Q: What is the target, and where is the site?

A: It is a bacterial acyl carrier protein. The site is a mostly helical, acid-rich surface with exposed hydrophobic side chains. Nothing here comes from an assay: structures and binding effects alike are model predictions.

Q: Here is the target: MDRNDVSSTVFECLAAVLEIDASTISESQRFAEDLDADSIALVEFVFDLEEQFRKSAGDFAVNDDDLAELKTVGSVVDYVHAALSK

And the starting antibody Fv: VH: QVQLQQSGAELVRPGTSVKVSCKASGYKTRGWLVEWIKQRPGQGLEWIGVIARLDGDTNYNEKFRVKATLTADKSSSTAYMQLSSLTSDDSAVYFCARWQFDYWGQGTLVTVSA VL: DIVMTQAAPSVPVTPGESVSISCRSSKSPVNSYGNLLKFWFLQRPGQSPQVLIYRQSIRASGVPDRFSGSGSGTAFTLRISRVEAEDVGVYYCMQKLQSSRTFGSGTRLEIK

In silico complex, binder last:
């Protein structure tokens, strides 16, 4: 799955959880500071990503320790893309 | 295994407050989120709100924003819901559930009686 | 304000028949991934509710494959094939939208 496909899926999942237009999302945006995503939204977003990418990667999951370090949308795209390339 | 154990039934007077607890055990996943749901006798399910243990973030059904206050104690894995200014309309069973709704507490009956 | 409409308050059924229970939201999700924020629950008499379907169409653990979920946009449906006596209870839909959760009014399944 190339990075553009990963990015598109991440953007659409995040847009659905936040109820915003995916076209307003960019990779440089920070979840807390730029998107006003609270802890509840972030947990729901990560769960949706895990379910969505599990179909492609089988046993895909976001490690909780890694999640704490993922502050921007682009960092999540990079994380998922790297995990799917193993 | 995940269990959500709620505090026991409450019989209280109008105008007072009550605090219901929900203790999680076996719960080790990210996003320890606790959902609260009201069900009046013979009625449907009504979402009250949700609380995150990570930082105490909450989202409320606007109908309950004044009535209910959600808090959590990370050290005991316990979430709380306080209901204020009780009236007979608050008489109901109150459930807690985790955020996937795959595990529910047994319910706490609150009866508001003069 | 989001309203979840279950038009049928009750559905009588003969054991072995198939039935569908419908739910409609007053608000469309912003994209197709928003359709994945939809749930179905069963509450049997005297019990806590239990999830049957999450993410619109994924069966929860231990739920028989005779239960299936589907939908698009504002509408979603629970299908129960070969209804059994143990399926009696009240079925609730629910949608997560804008960080809130809205339950439908419930549909009671009754054996004729």
């Amino acid at each position: 799955m190339d990075r553009n496909d990963v990015s598109s899926t991440v953007f659409e999942c995040l847009a659905a959880v936040l109820e915003i237009d995916a076209s307003t999302i960019s990779e440089s945006q920070r979840f807390a500071e730029d998107l006003d995503a609270d802890s509840i939204a972030l947990v729901e977003f990560v769960f949706d990503l895990e379910e969505q990418f599990r179909k492609s990667a089988g046993d895909f999951a976001v490690n909780d320790d890694d999640l704490a370090e993922l502050k921007t949308v682009g960092s999540v795209v990079d994380y998922v893309h790297a995990a799917l390339s193993k | 295994q995940v269990q959500l154990q709620q505090s026991g039934a409450e019989l209280v007077r109008p105008g007072t407050s009550v605090k219901v607890s929900c203790k999680a055990s076996g719960y080790k996943t990210r996003g320890w989120l606790v959902e609260w749901i009201k069900q009046r006798p013979g009625q449907g399910l009504e979402w009250i709100g949700v609380i995150a243990r990570l930082d105490g973030d909450t989202n409320y059904n606007e109908k309950f924003r004044v009535k209910a206050t959600l808090t959590a104690d990370k050290s005991s894995s316990t979430a709380y819901m306080q209901l204020s200014s009780l009236t007979s309309d608050d008489s109901a069973v109150y459930f807690c559930a985790r955020w996937q709704f795959d595990y529910w507490g047994q319910g706490t009956l609150v009866t508001v009686s003069a | 304000d989001i309203v979840m409409t279950q038009a049928a308050p009750s559905v009588p059924v003969t054991p072995g028949e198939s039935v569908s229970i419908s739910c409609r939201s007053s608000k469309s999700p912003v994209n197709s991934y928003g359709n994945l924020l939809k749930f179905w629950f069963l509450q049997r008499p005297g019990q806590s509710p239990q999830v049957l379907i999450y993410r619109q169409s994924i069966r929860a653990s231990g739920v028989p494959d005779r239960f299936s979920g589907s939908g698009s946009g504002t509408a979603f449906t629970l299908r129960i094939s070969r209804v059994e006596a143990e399926d009696v209870g009240v079925y609730y839909c629910m949608q997560k939208l804008q960080s809130s959760r809205t339950f439908g009014s419930g549909t009671r399944l009754e054996i004729k």

How are residues labelled?

A: H: and L: mark the heavy and light chains, and target residues have no prefix. Numbering runs sequentially along each chain. Each candidate is built on and compared with the current lead, initially the starting Fv.

Q: H:Val50 rests on Ile40, H:Trp99 covers Val43 and Phe47, and L:Asn31 hydrogen-bonds to Glu12. Is H:V50M + H:W99K + L:N31F bad news for binding?

A: Yes, predicted binding suffers badly, so the start remains the lead. No reliable pose emerges. Losing both an aromatic contact and hydrogen bonds may be responsible, but no change can be singled out.

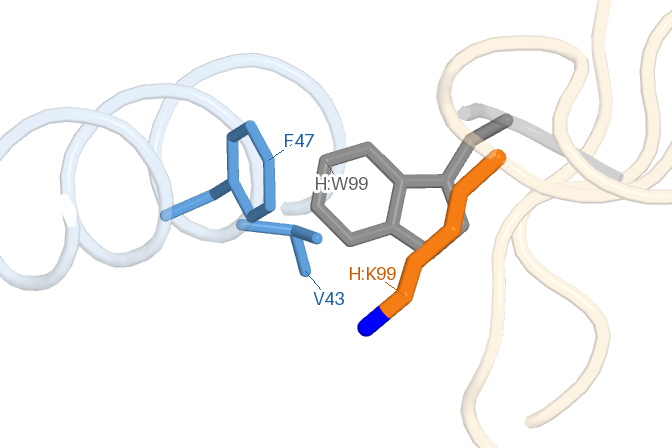
H:W99K near Val43 and Phe47, overlaid on the earlier pose, with the old side chain gray, the new one orange and target residues blue. Throughout, dashed lines are the polar contacts of just the one model drawn; the text follows the consensus of the predictions, so the two can differ.

Q: H:Leu54 has no lasting contact, and L:Gln98 lies against Glu19. What consequence does H:L54S + L:Q98R have?

A: Predicted binding becomes stronger, and both changes are kept. H:Ser54 stays uninvolved, while L:Arg98, in CDR-L3, meets Leu18 and forms backbone hydrogen bonds with Glu19 and Asp36. Its reach and hydrogen-bond donors plausibly suit these acidic loops, though it is not tested alone.

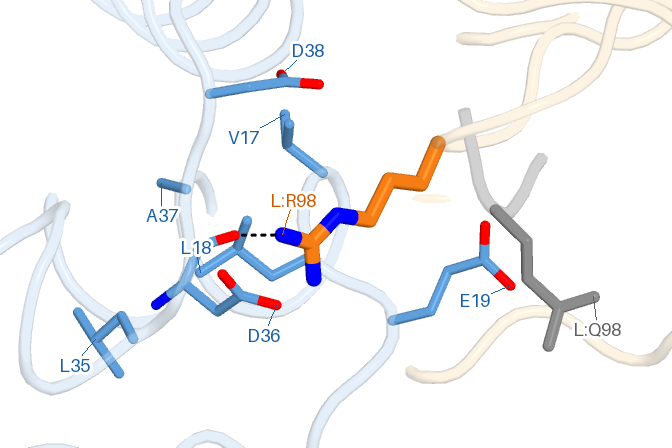
L:Q98R beside Leu18, Glu19 and Asp36.

Q: H:Thr58 grazes Ile40, L:Leu97 touches Glu19, and L:Arg98 holds those loops. Which way does H:T58V + L:L97K + L:R98S shift affinity?

A: Downward in the prediction, so the lead stands. H:Val58 still only grazes Ile40, L:Lys97 gains a salt bridge to Glu19, and L:Ser98 touches just Val17. The new bridge apparently cannot replace arginine's hydrogen bonds.

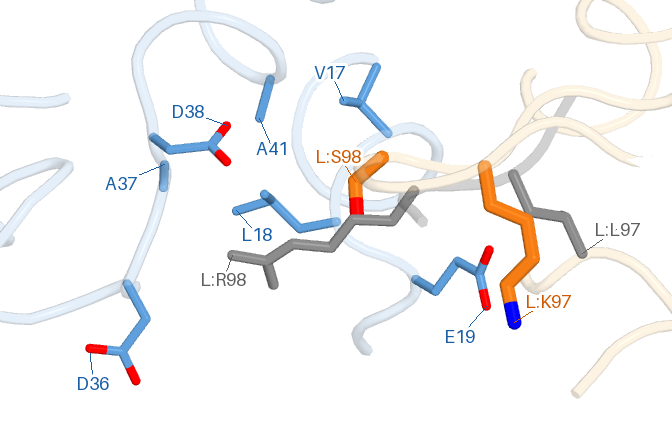
L:R98S + L:L97K near Val17, Leu18, Glu19 and Asp36.

Q: H:Gly31 skims Val43, H:Trp99 now sits against Glu44 and Phe47, and L:Ile58 has no stable partner. Is H:G31L + H:W99Y + L:I58D worth it?

A: Probably: a gain is predicted, and this becomes the lead. H:Leu31 reaches Asp64 and Leu67. H:Tyr99, in CDR-H3, keeps tryptophan's contacts and hydrogen-bonds to Asp48, while L:Asp58 forms a salt bridge with Lys55. Each finds a complementary partner, so any could contribute.

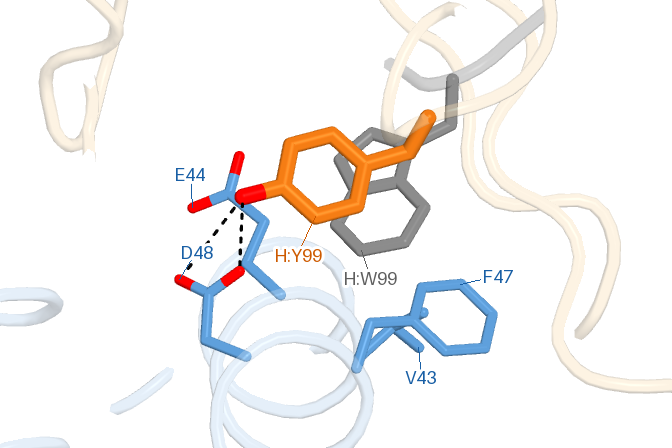
H:W99Y among Val43, Glu44, Phe47 and Asp48.

Q: H:Lys28 brushes Asp64, while L:Arg55 touches Glu51 and hydrogen-bonds to Gln52. Should I expect H:K28R + L:R55A to boost binding?

A: No, expect about the same, and the lead stays. H:Arg28 remains marginal and L:Ala55 hardly reaches Glu51. L:Leu36 picks up contacts with Asp48 and Glu51, perhaps compensating.

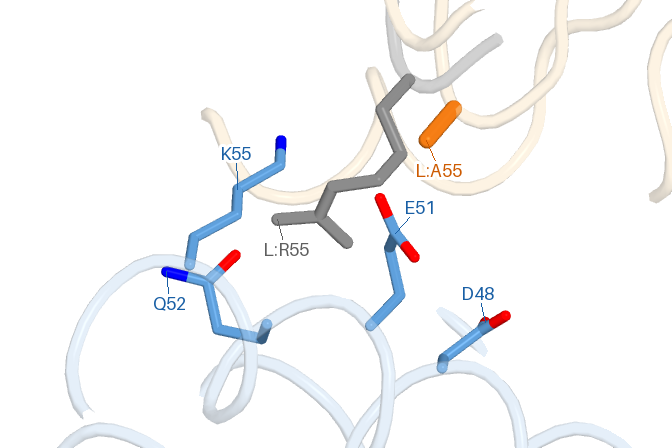
L:R55A near Asp48, Glu51, Gln52 and Lys55.

Q: H:Tyr99 contacts Glu44, Phe47 and Asp48, and L:Asn31 bonds to Glu12's side chain and backbone. Is H:Y99V + L:N31D bad news?

A: No, it is predicted to be neutral, and neither is adopted. H:Val99 retains Glu44 and Phe47 but loses Asp48. L:Asp31 gives up its bonds and sits near the like-charged Asp21. The contacts don't explain why this costs so little.

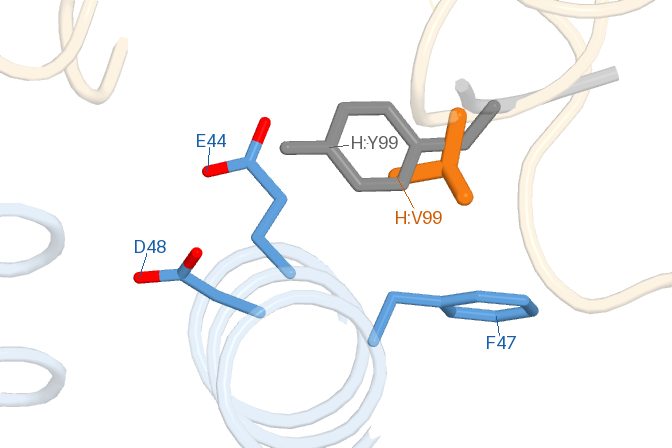
H:Y99V beside Glu44, Phe47 and Asp48.

Q: H:Arg30 bonds to Asp64 through its own backbone and salt-bridges Asp65. H:Leu31 touches Asp64 and Leu67, and H:Tyr99 is as before. What does H:R30L + H:L31R + H:Y99W do?

A: Predicted binding is essentially unchanged, as is the lead. H:Leu30 keeps only the backbone bond, and H:Trp99 just brushes Val43 and Phe47. H:Arg31 lies along Val43, Val46 and Leu67, bridges to Glu50 and Asp64, and bonds to Val62's backbone. Gains and losses may cancel.

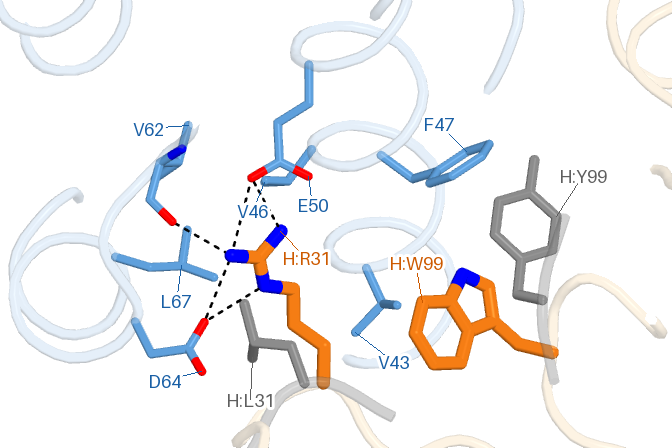
H:L31R + H:Y99W near Val43, Phe47, Glu50, Asp64 and Leu67.

Q: With H:Tyr99 bonded to Asp48, L:Asn31 to Glu12, and L:Leu97 against Glu19, where does H:Y99W + L:N31G + L:L97S send affinity?

A: It likely drops, so these are discarded. H:Trp99 touches only Phe47, L:Gly31 loses its hold, and L:Ser97 scarcely meets Glu19. Thinning several contacts at once probably adds up.

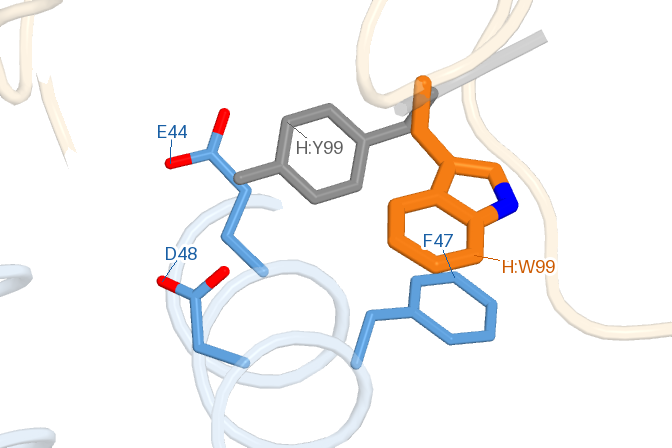
H:Y99W beside Glu44, Phe47 and Asp48.

Q: H:Leu33 covers Ile40 and Val43. H:Asp57 touches Ser39 and Ile40 and bonds to Ser39's backbone, close to acidic Asp38. Is H:L33A + H:D57N worthwhile?

A: Probably not; binding is predicted to fall, and the lead holds. H:Asn57 trades its old contacts and the repulsion for a hydrogen bond to Asp38, while H:Ala33 loses contact. Uncovering the hydrophobic pair may outweigh the charge relief.

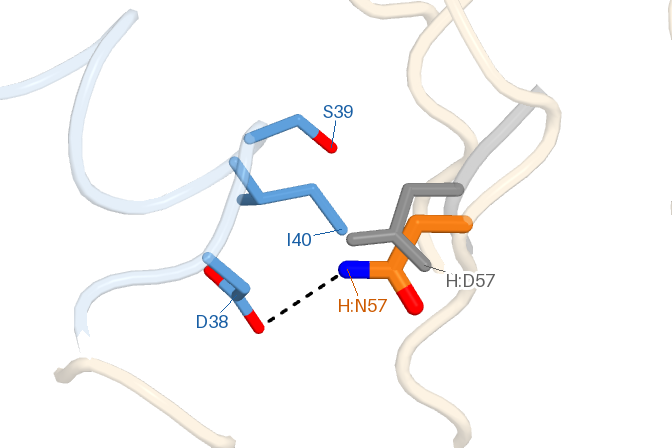
H:D57N near Asp38, Ser39 and Ile40.

Q: H:Gln100 hydrogen-bonds to Asp48, and L:Leu97 leans on Glu19. Should H:Q100P + L:L97S give a boost?

A: No, expect no real change, so neither carries forward. H:Pro100 settles against Phe47, and L:Ser97 only skims Glu19 and Glu44. The ring's nonpolar contact may offset the lost bond.

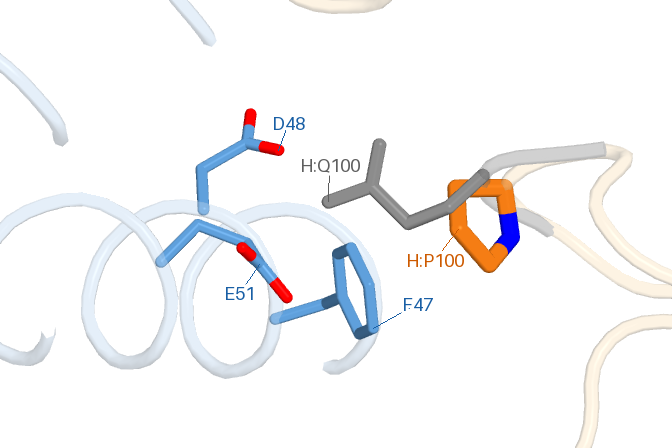
H:Q100P near Phe47, Asp48 and Glu51.

Q: H:Tyr99 spans Glu44, Phe47 and Asp48, L:Asn31 holds Glu12, and L:Leu37 grazes Ala16 and Asp48. Is H:Y99A + L:N31M + L:L37Q bad news?

A: Yes, modelled binding suffers, and the lead is retained. H:Ala99 keeps only Phe47, L:Met31 turns to Glu19, and L:Gln37 makes faint contact with Ala16 and Val17. Lost coverage and hydrogen bonds may both matter, although the H:Val99 and L:Asp31 candidate tolerates losing the same bonds.

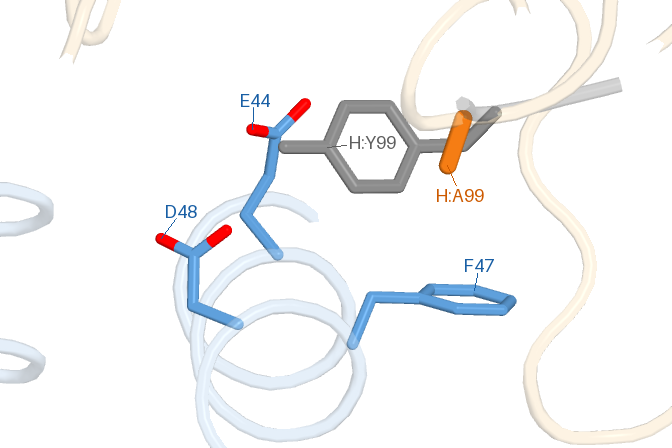
H:Y99A beside Glu44, Phe47 and Asp48.

Q: H:Asp57 sits on Ser39 and Ile40 near Asp38, L:Leu37 grazes Ala16 and Asp48, and L:Ser99 has no lasting contact. What follows from H:D57S + L:L37H + L:S99K?

A: Binding is computed to strengthen, and all three enter the lead. H:Ser57 touches Ile40 without repelling Asp38. L:His37, in CDR-L1, fits against Ala16 and Val17 and hydrogen-bonds to Asp48, which H:Tyr99 releases. L:Lys99 finds no partner. The closer fit and more positive charge could both help on this acidic surface.

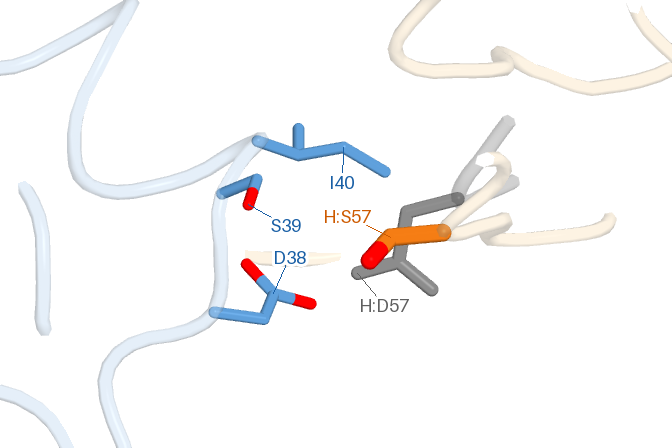
H:D57S near Asp38, Ser39 and Ile40.

Q: H:Leu33 covers Ile40 and Val43, and L:Asp58 pairs with Lys55 near Glu51. Which direction does H:L33K + L:D58E move affinity?

A: Neither; it is likely unchanged, and the lead stays. H:Lys33 leaves Ile40 but keeps Val43 and forms a salt bridge with Glu44. L:Glu58 disengages, shedding both an attraction and a repulsion. These may be even trades.

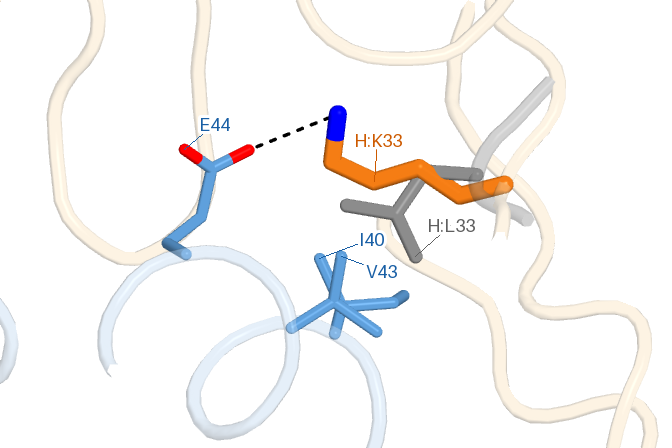
H:L33K beside Ile40, Val43 and Glu44.

Q: H:Arg30's backbone bonds to Asp64, and H:Leu33 lies over Ile40 and Val43. Is H:R30Y + H:L33R worth making?

A: Probably not; weaker binding is predicted, so both are dropped. H:Tyr30 touches Asp64 without the bond. H:Arg33 keeps only Val43, so losing Ile40 with nothing in return may contribute.

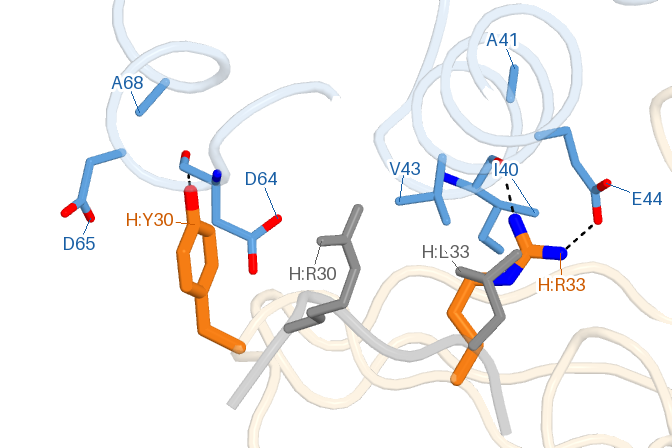
H:L33R + H:R30Y near Ile40, Val43, Glu44 and Asp64.

Q: H:Leu33 has those same partners, and H:Asp55 bonds to Ser39. L:Arg55 now salt-bridges Asp48, touches Glu51 and bonds to Gln52, close to Lys55. Should I expect a boost from H:L33R + H:D55S + L:R55F?

A: No, expect a steep decline, leaving the lead in place. H:Arg33 keeps Val43 and bridges to Glu44 but loses Ile40. H:Ser55 preserves its bond, and L:Phe55 retains only Glu51. A bulky nonpolar ring may suit this charged patch poorly, since alanine is tolerated there in an earlier lead, but the blame cannot be separated.

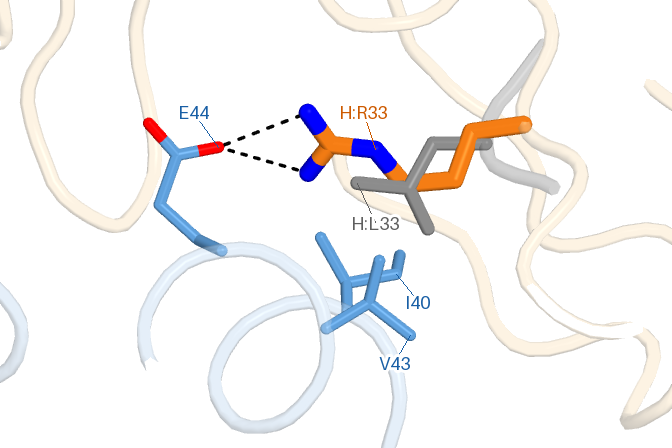
H:L33R beside Ile40, Val43 and Glu44.

Q: L:Val30 touches Glu19, and L:Tyr33 lies across Glu12, Cys13 and Gln52. Is L:V30L + L:Y33N bad news?

A: Yes, predicted binding suffers, and neither is kept. L:Leu30 hardly meets Glu19, L:Asn33 contacts Glu12 and Ala16, and L:Asn31 loses its bond to Glu12's backbone. Asparagine probably cannot span two helices as tyrosine does.

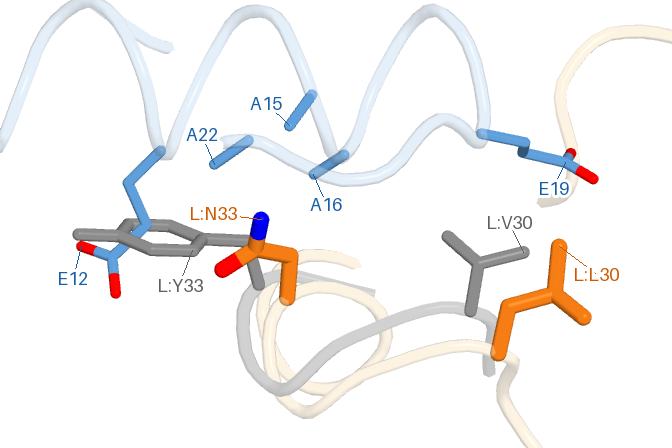
L:Y33N + L:V30L near Glu12, Ala16 and Glu19, with the old binder overlaid on the new pose.

Q: Which design comes out best overall?

A: The lead carrying H:G31L + H:L54S + H:D57S + H:W99Y + L:L37H + L:I58D + L:Q98R + L:S99K. It is predicted to bind far better than the start, with a confidently modelled interface.

Its sequences are: VH: QVQLQQSGAELVRPGTSVKVSCKASGYKTRLWLVEWIKQRPGQGLEWIGVIARSDGSTNYNEKFRVKATLTADKSSSTAYMQLSSLTSDDSAVYFCARYQFDYWGQGTLVTVSA VL: DIVMTQAAPSVPVTPGESVSISCRSSKSPVNSYGNLHKFWFLQRPGQSPQVLIYRQSDRASGVPDRFSGSGSGTAFTLRISRVEAEDVGVYYCMQKLRKSRTFGSGTRLEIK

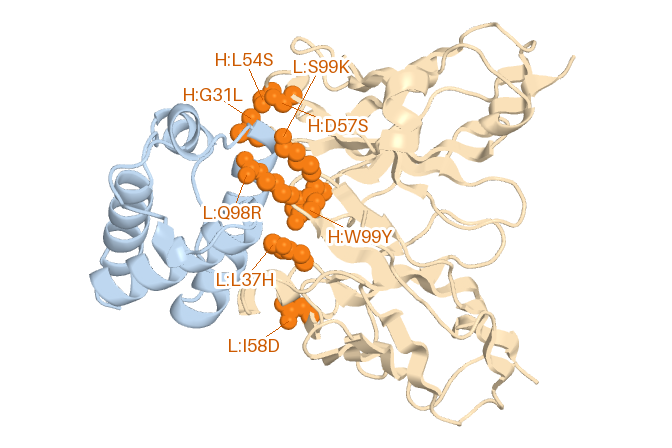
The final complex, with the target pale blue, the binder pale orange and side chains that differ from the start as orange spheres.

Q: What does this target want from a binder?

A: Every candidate bundles changes, so single positions are judged by inference. The predictions favor hydrophobic cover for Ile40 and Val43 from H:Leu33, helped at Ile40 by H:Val50, and tyrosine at H:99 against Glu44 and Phe47, though valine is tolerated. Around that patch they favor donors and positive charges: L:Arg98 at Leu18, Glu19 and Asp36, L:His37 at Asp48, and L:Lys96 and L:Arg101 at Glu44, the last two never varied. They also favor L:Tyr33 and L:Asn31 at Glu12, a small neutral residue at H:57, and L:Asp58 opposite Lys55.

They disfavor candidates with alanine or arginine at H:33, lysine or alanine at H:99, serine at L:98, asparagine at L:33 or phenylalanine at L:55. Even on this acidic target, a new salt bridge brings no predicted gain when existing packing or hydrogen bonds are given up for it.